User: The target is an HNH endonuclease from Actinomycetota.

Target sequence: MGSQVRSRNGNARRKAVARLRAEGRPCWICEAFGRQSAIDYSLPARHPMSFECDELIPVSCGGSPTDPANLAATHRRCNEWRSNHSVEWVLARAAAARGAATARASTSRRWL

Starting minibinder: MSEEGIRRILRRYLRIFLRVFRSVLREARRSGDTGVSEENIEEVVGTFMRPLLYNFLASLRRAA

The two are predicted to dock like this:
Amino acid sequence: MGSQVRSRNGNARRKAVARLRAEGRPCWICEAFGRQSAIDYSLPARHPMSFECDELIPVSCGGSPTDPANLAATHRRCNEWRSNHSVEWVLARAAAARGAATARASTSRRWL
Amino acid sequence: MSEEGIRRILRRYLRIFLRVFRSVLREARRSGDTGVSEENIEEVVGTFMRPLLYNFLASLRRAA
């Protein structure tokens, strides 16, 4: 009885994830932090830097796990770090990290 | 792809943008300490917009 519902949701999820993966996007969390964001899609699934599908609005907050508008690519370790936290939680931390980096660089005026 | 199809795609993405944007504004009003300021507002907004833009463009490519 419940397995049919799980199977339909699982198939839709697999298709959505496969389509997202095929696009070869960078990790959106690493982009937010201003660090190297490229994903090596040849990595095995257990590798911390492998591709992981992330929900922009977390499922625990009513976000869809299958709606392409709600999905984004991440490194696996970034997805695990985010957990079910909101986008604004991530953005606040990214802004703080970039602010700290900017402060360290603010005394350098050299351009080559 | 039809104009109605494009509008439906846009509505889905705008809904997610607005939900997140409201959450950022609400948190900024409540705490005053969200890490969002006049100096970094463009960067913060741009960072949030990037995954949504990828999703929108990908949807258009699939519909073509």
């Amino acid at each position: 009885m419940g397995s049919q519902v799980r199977s339909r949701n699982g198939n839709a999820r697999r298709k959505a994830v496969a389509r997202l993966r095929a696009e070869g996007r960078p990790c959106w969390i690493c982009e937010a932090f201003g660090r190297q964001s490229a994903i090596d899609y040849s990595l095995p699934a257990r590798h911390p830097m492998s591709f992981e599908c992330d929900e922009l609005i977390p499922v625990s907050c009513g976000g869809s796990p299958t709606d392409p508008a709600n999905l984004a690519a991440t490194h696996r370790r970034c997805n695990e770090w985010r957990s079910n936290h909101s986008v604004e939680w991530v953005l606040a931390r990214a802004a703080a990290a970039r602010g700290a980096a900017t402060a360290r660089a603010s005394t350098s005026r050299r351009w080559l | 792809m039809s104009e109605e199809g494009i509008r439906r795609i846009l509505r889905r993405y705008l809904r997610i943008f607005l939900r997140v944007f409201r959450s950022v504004l609400r948190e900024a009003r409540r705490s005053g300490d969200t890490g969002v300021s006049e100096e970094n507002i463009e960067e913060v907004v741009g960072t949030f917009m990037r995954p949504l833009l990828y999703n929108f463009l990908a949807s258009l490519r699939r519909a073509a």

Advisor: All structures here are computed, and each effect comes from comparing predicted interfaces, not from measurement.

User: What does E43D+V44I do to the binder?

Advisor: Predicted affinity is about the same, so the starting design remains the baseline. On the binder's second helix, the shorter D43 keeps the salt bridge to target R98. I44 still packs against target L91 and also reaches A95, with no evident net benefit.

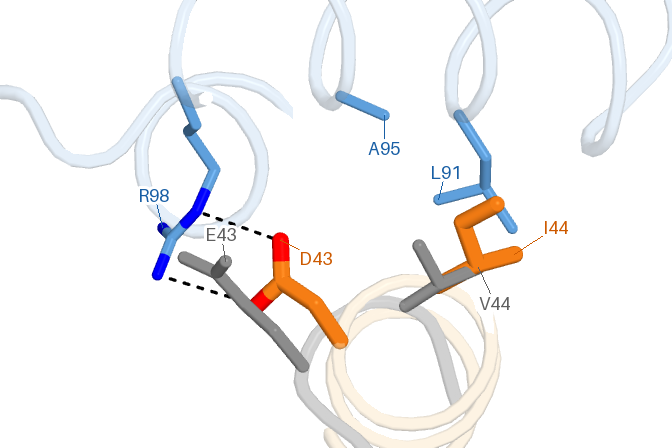
V44I and E43D beside target L91, A95 and R98, with old side chains gray, new ones orange and target residues blue. Only one of the repeated predictions is pictured each time, with dashes for its possible hydrogen bonds; only those that persist from model to model count as bonds in the text.

User: What about R15H+I16R+V44S+N55L?

Advisor: Predicted affinity falls, and the variant cannot be placed reliably on the target. In the baseline, R15 has no steady contact, but I16 packs against target I57, A69 and N70, and V44 against L91. Binder N55 hydrogen-bonds to target R25 and the backbone of P68, A69 and L71. Leucine's side chain cannot make those bonds, though the other changes may share the blame.

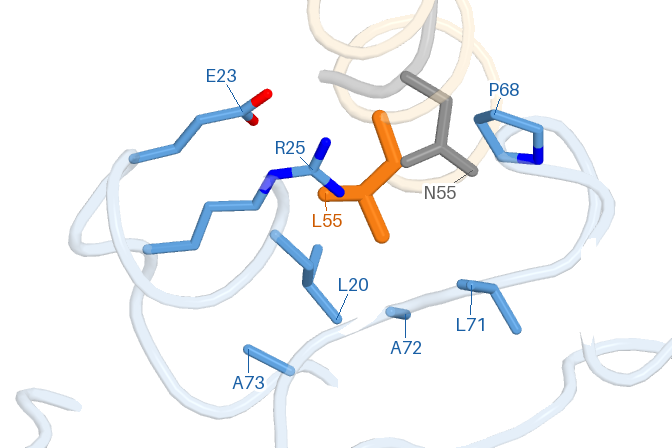
N55L near target R25, P68 and L71, with the variant laid onto the baseline pose.

User: And R12W alone?

Advisor: It lowers predicted affinity and leaves the pose uncertain. R12, on the binder's first helix, forms a salt bridge with target D67. Tryptophan is bulky and uncharged, so losing that pairing is a plausible cause.

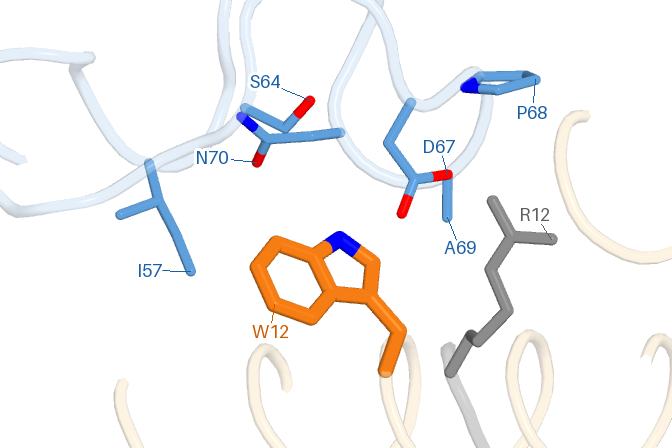
R12W near target D67, P68, A69 and N70.

User: How does I16F+S23L+G35Y+N55W fare?

Advisor: Predicted affinity drops, with no dependable pose. Large rings replace the binder's I16, its hydrogen-bonding N55 and G35, a loop residue that grazes target A95. Leucine replaces S23 beside target E88. Crowding or lost hydrogen bonds could be responsible, but the effects cannot be separated.

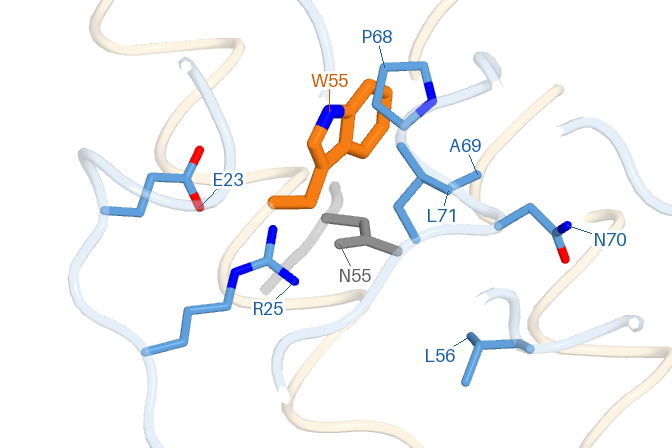
N55W near target R25, P68, A69 and L71.

User: What happens with Y13F?

Advisor: Predicted affinity rises, and this variant becomes the baseline. Y13, on the first helix, packs against target A69, whereas F13, lacking the hydroxyl, has no steady target contact. Elsewhere, binder S23 gains a hydrogen bond to target E88. The benefit may be indirect, since the contacts at position 13 do not explain it.

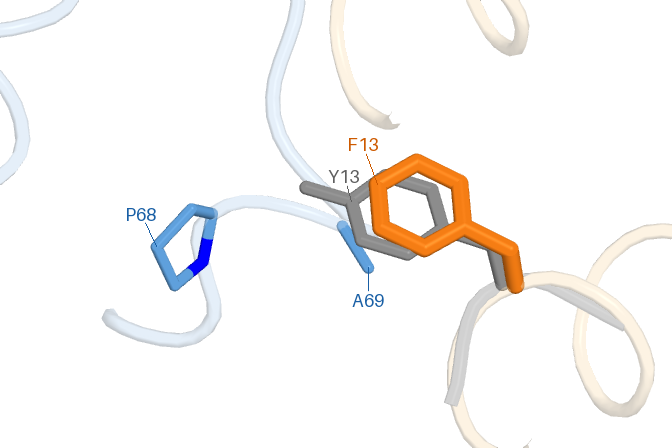
Y13F beside target P68 and A69.

User: What does F13Y+R62Q do from there?

Advisor: Predicted affinity falls sharply, and no reliable pose emerges. Restoring tyrosine undoes the previous gain. Glutamine at the end of the second helix also removes the charge that lets R62 pair with target E23, although that arginine lies close to the like-charged target R19. Both changes may contribute.

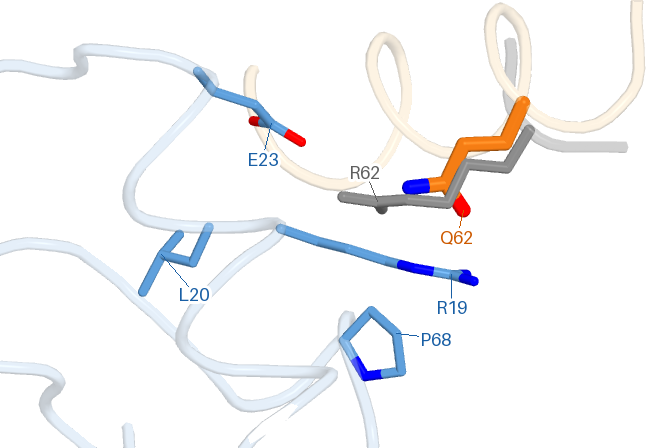
R62Q near target R19, L20, E23 and P68.

User: And R19N+R62Q?

Advisor: This pair lowers predicted affinity. The binder's own R19 packs against target I57 and hydrogen-bonds to the backbone of C61, and the shorter N19 keeps only the packing. Q62 loses the salt bridge to target E23 and only brushes target R19. Binder I16 also leaves target I57. The lost polar contacts may account for the decline.

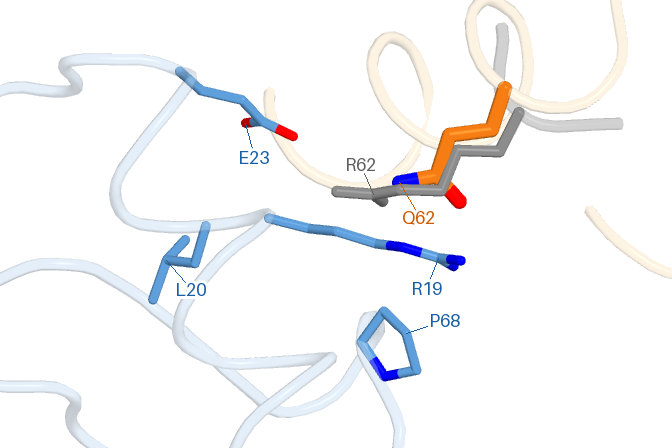
R62Q with target R19, L20, E23 and P68 around it.

User: What about R15F+I16L+E43D+R62P?

Advisor: There is a large fall in predicted affinity, and the binder's placement is uncertain. E43D was tolerated alongside V44I, so the other changes are likelier causes. F15 replaces a charged residue with no steady contact, and L16 reshapes a side chain that packs on the target. P62 cannot pair with target E23 and may disrupt the helix end.

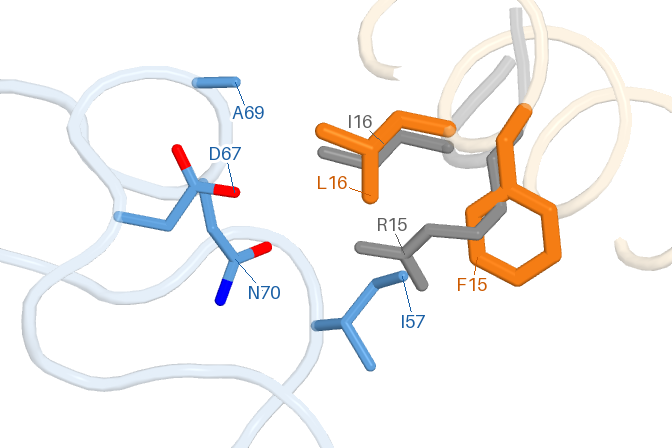
I16L and R15F near target I57, D67, A69 and N70.

User: Does R50K make a difference?

Advisor: Predicted affinity holds roughly level, and the baseline keeps R50. Both side chains pack against target E31 from the second helix and form a salt bridge with it, so either seems to serve.

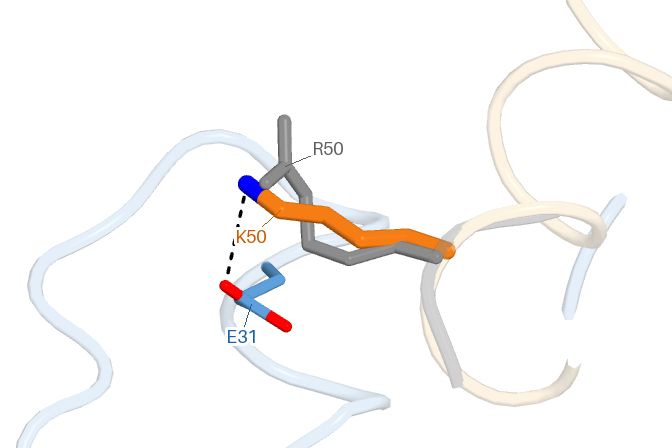
R50K beside target E31.

User: What does V36A+T47V do?

Advisor: It raises predicted affinity, and both changes enter the baseline. In the binder's loop, V36 packs against target A92, while the smaller A36 sits against A95 and A96. On the second helix, T47 contacts target A32, and the nonpolar V47 contacts E31.

The pose shifts too. Binder V24 gains packing with target L91 and A92, and binder E27 with E88. Binder R12 gives up its salt bridge to target D67, and I16 leaves target I57 and A69. The binder seems to settle closer to the target helix carrying E88 to R98, though neither change can be credited alone.

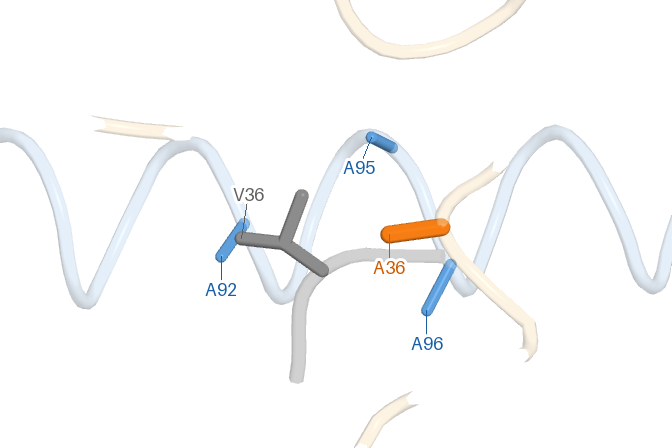
V36A near target A92, A95 and A96, with the old binder laid onto the new pose.

User: How about V24E+N40R+F48P+N55F?

Advisor: Predicted affinity drops steeply, with no trustworthy pose. E24 puts a charge where valine packs against target E88, L91 and A92, and R40 brings a positive charge near target R98. P48 removes a ring that contacts target W28, L56, V87 and L91, and may break the second helix. F55 lacks asparagine's hydrogen-bonding amide. Any of these could be costly.

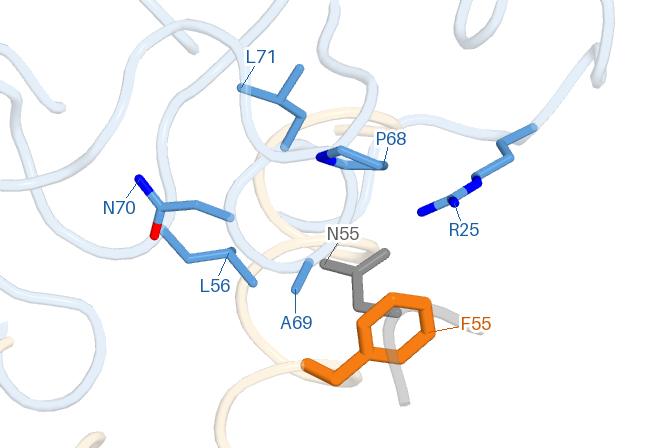
N55F near target R25, A69 and L71, with the variant laid onto the baseline pose.

User: And A28E+N40R+P51N+N55R?

Advisor: Predicted affinity falls a long way, and the binder adopts a different pose. N51 takes over N55's hydrogen bonds to target R25 and the backbone of A69 and L71, a site that proline hardly reached. R55 instead pairs with target E23, near the like-charged target R19. Binder position 40 moves from target A95 and R98 to E88 and A92, and E28 loses alanine's light touch on A92. The site by target R25 seems to suit an asparagine, but filling it from position 51 does not rescue this variant.

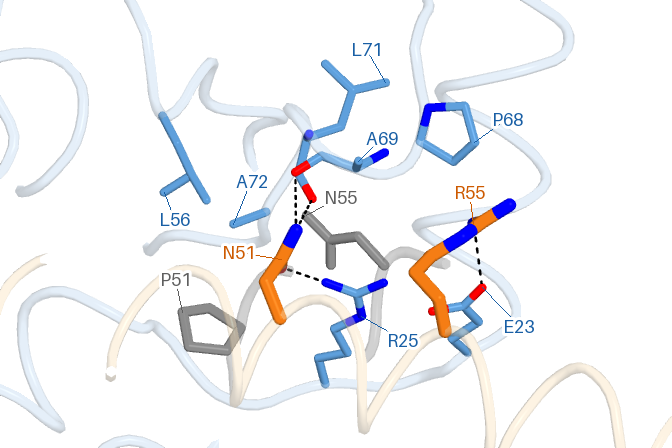
N55R and P51N near target E23, R25, A69 and L71, with the old binder laid onto the new pose.

User: What about just Y54Q?

Advisor: The drop in predicted affinity is large. Q54, on the second helix, still packs against target R25, and binder L52 gains contact with target L56, so the contacts alone do not explain it. An aromatic ring may give arginine a broader, firmer surface than a flexible glutamine does.

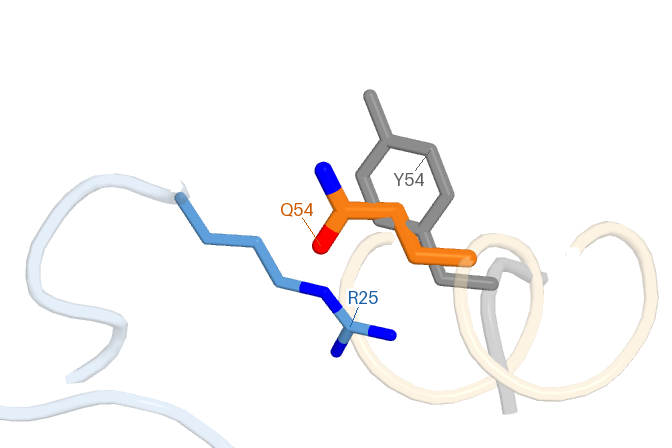
Y54Q beside target R25.

User: What does S23E do?

Advisor: It sharply lowers predicted affinity. Binder position 23 still contacts target E88, but now sets one negative charge beside another, and repulsion may be why the pose shifts. Binder V24 loses target L91 and A92, and binder E27 loses W89. The older contacts of binder R12 with target D67, and of I16 with I57 and A69, return without making up for it.

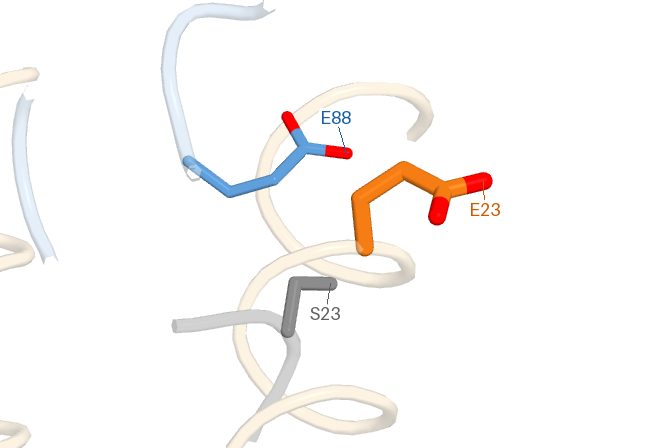
S23E beside target E88.

User: How does N40W+E43Q+V44H+R62I come out?

Advisor: Predicted affinity is much lower. W40 loses asparagine's packing against target A95 and R98, and the neutral Q43 loses the salt bridge to R98. H44 only grazes target L91 and A95, where valine packs against L91, A94, A95 and R98. I62 loses the salt bridge that R62 makes with target D67 in this baseline. The pose shifts, trading contacts as with S23E, which suggests a weakened hold on that target helix.

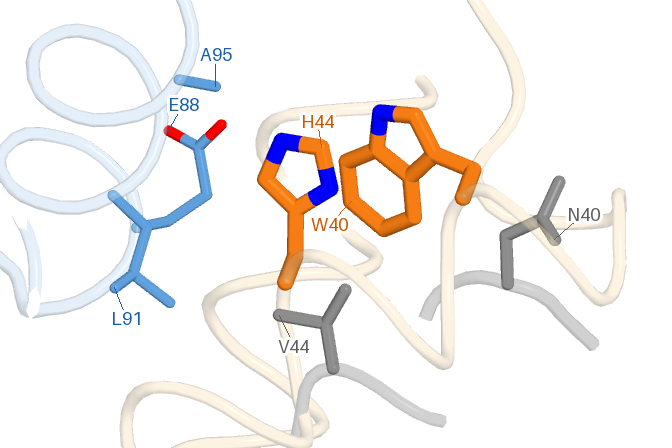
V44H and N40W near target E88, L91 and A95, with the old binder laid onto the new pose.

User: And D33L?

Advisor: Predicted affinity falls markedly. D33, in the binder's loop, only brushes target A92 and A96, and L33 has no steady contact. Binder V24 loses target A92 and E27 loses W89, while R12 and I16 gain contacts around target D67 to N70. So light a direct contact hardly explains the loss, but aspartate may help shape the loop.

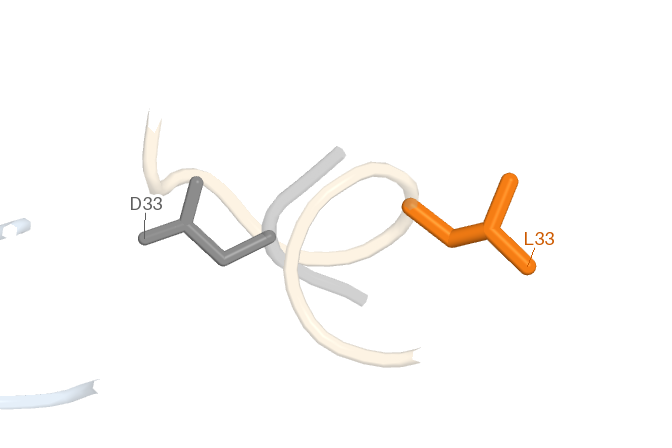
D33L, with the old binder laid onto the new pose and no target residue near enough to draw.

User: What about R50H+P51V+Y54F+R62K?

Advisor: Predicted affinity rises, making this the new baseline. F54 keeps a ring against target R25 and adds packing with E23. V51, like proline, lightly touches target R25, W28 and E31, and it also brushes L56 and A72. Removing proline may steady the second helix. Binder D33 now packs against target A96.

There are losses as well. H50 gives up the salt bridge to target E31, and K62 trades the one to D67 for a place against the like-charged target R19. Binder F48 leaves target W28, and E43 loses its packing with target R98 but keeps the salt bridge. The gain belongs to the whole set.

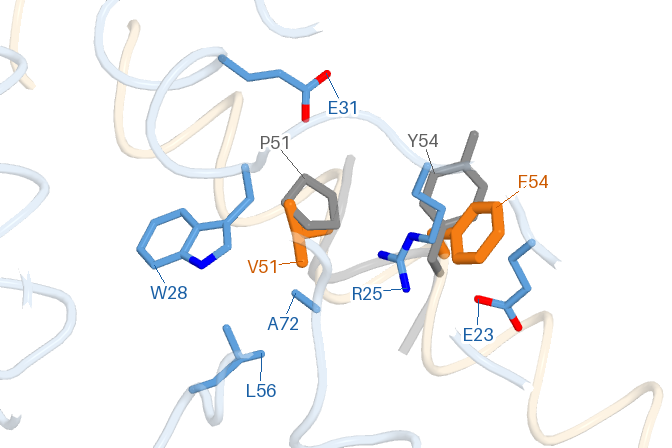
P51V and Y54F near target E23, R25, W28, E31, L56 and A72.

User: What does A28I do?

Advisor: It brings a steep fall in predicted affinity. A28, on the first helix, just touches target A92, while I28 has no steady contact. Binder V24 loses target A92, binder E27 loses E88 and W89, and R12 returns to target D67. The larger, branched side chain may keep this end of the helix from sitting close.

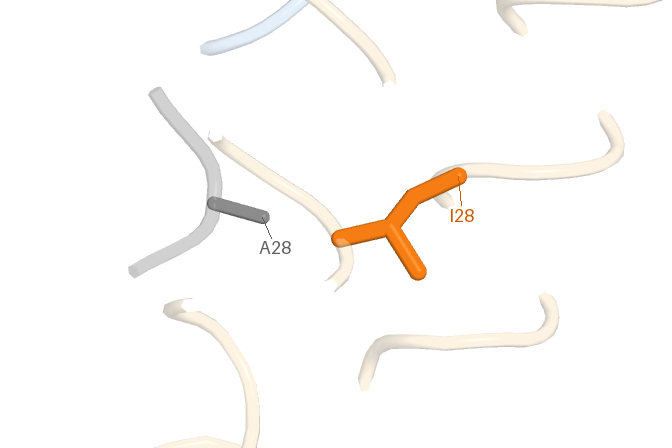
A28I, with the old binder laid onto the new pose and no target residue within drawing range.

User: And V24I+E43G?

Advisor: Predicted affinity drops heavily. Of valine's partners, target E88, L91 and A92, I24 keeps only L91. G43 loses the salt bridge to target R98, and glycine may loosen the helix. Binder E27 and D33 lose their packing too. Binder R12, V20 and V51 gain contacts with target D67, V87 and L56 respectively, but these do not compensate. Either change could drive the loss.

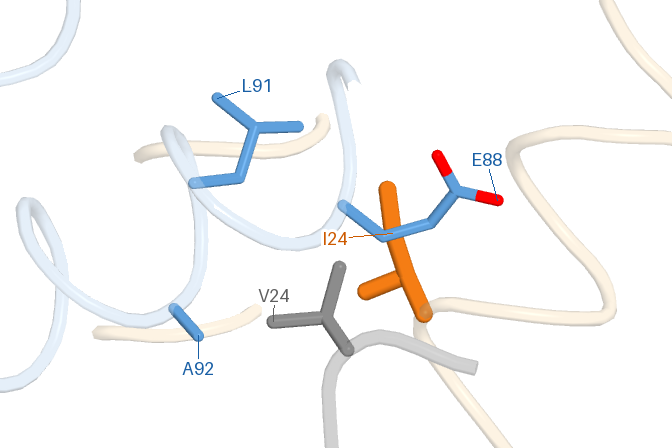
V24I beside target E88, L91 and A92.

User: Which design is best overall?

Advisor: It is the one carrying Y13F+V36A+T47V+R50H+P51V+Y54F+R62K. Its predicted affinity is far above the starting design's, and its modelled interface is confident.

Final sequence: MSEEGIRRILRRFLRIFLRVFRSVLREARRSGDTGASEENIEEVVGVFMHVLLFNFLASLRKAA

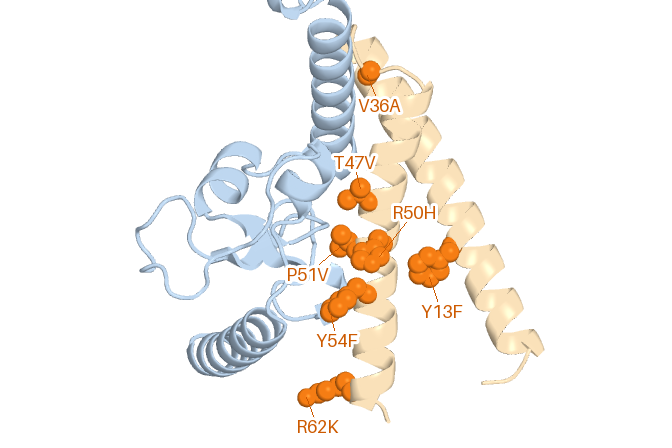
The whole final complex, with the target pale blue, the binder pale orange and side chains that differ from the start as orange spheres.

User: What does this target want from a binder?

Advisor: The predictions favor a close fit along the target helix from E88 to R98, whose alanines probably leave little room for bulk. Binder V24, A36 and V44 supply compact nonpolar side chains there, supported by packing from E27, D33 and N40. An acidic residue at binder position 43 pairs with target R98. Nearby, binder F48 covers target L56, V87 and L91, and V47 rests on E31 and A32.

Around target R25, the predictions favor an aromatic ring at binder position 54 and asparagine at 55, which bonds to R25 and the backbone of P68, A69 and L71. Every variant replacing N55 lowers predicted affinity, though each carries other changes. Away from steady contact, phenylalanine is preferred to tyrosine at binder position 13. Position 62 is positively charged in every baseline, yet the best design needs no salt bridge from it or from position 50.

The predictions argue against an acid at binder position 23, larger side chains at 28, leucine at 33 and glutamine at 54. They also disfavor variants that regain the contact between binder R12 and target D67 while losing their grip around target W89 and A92.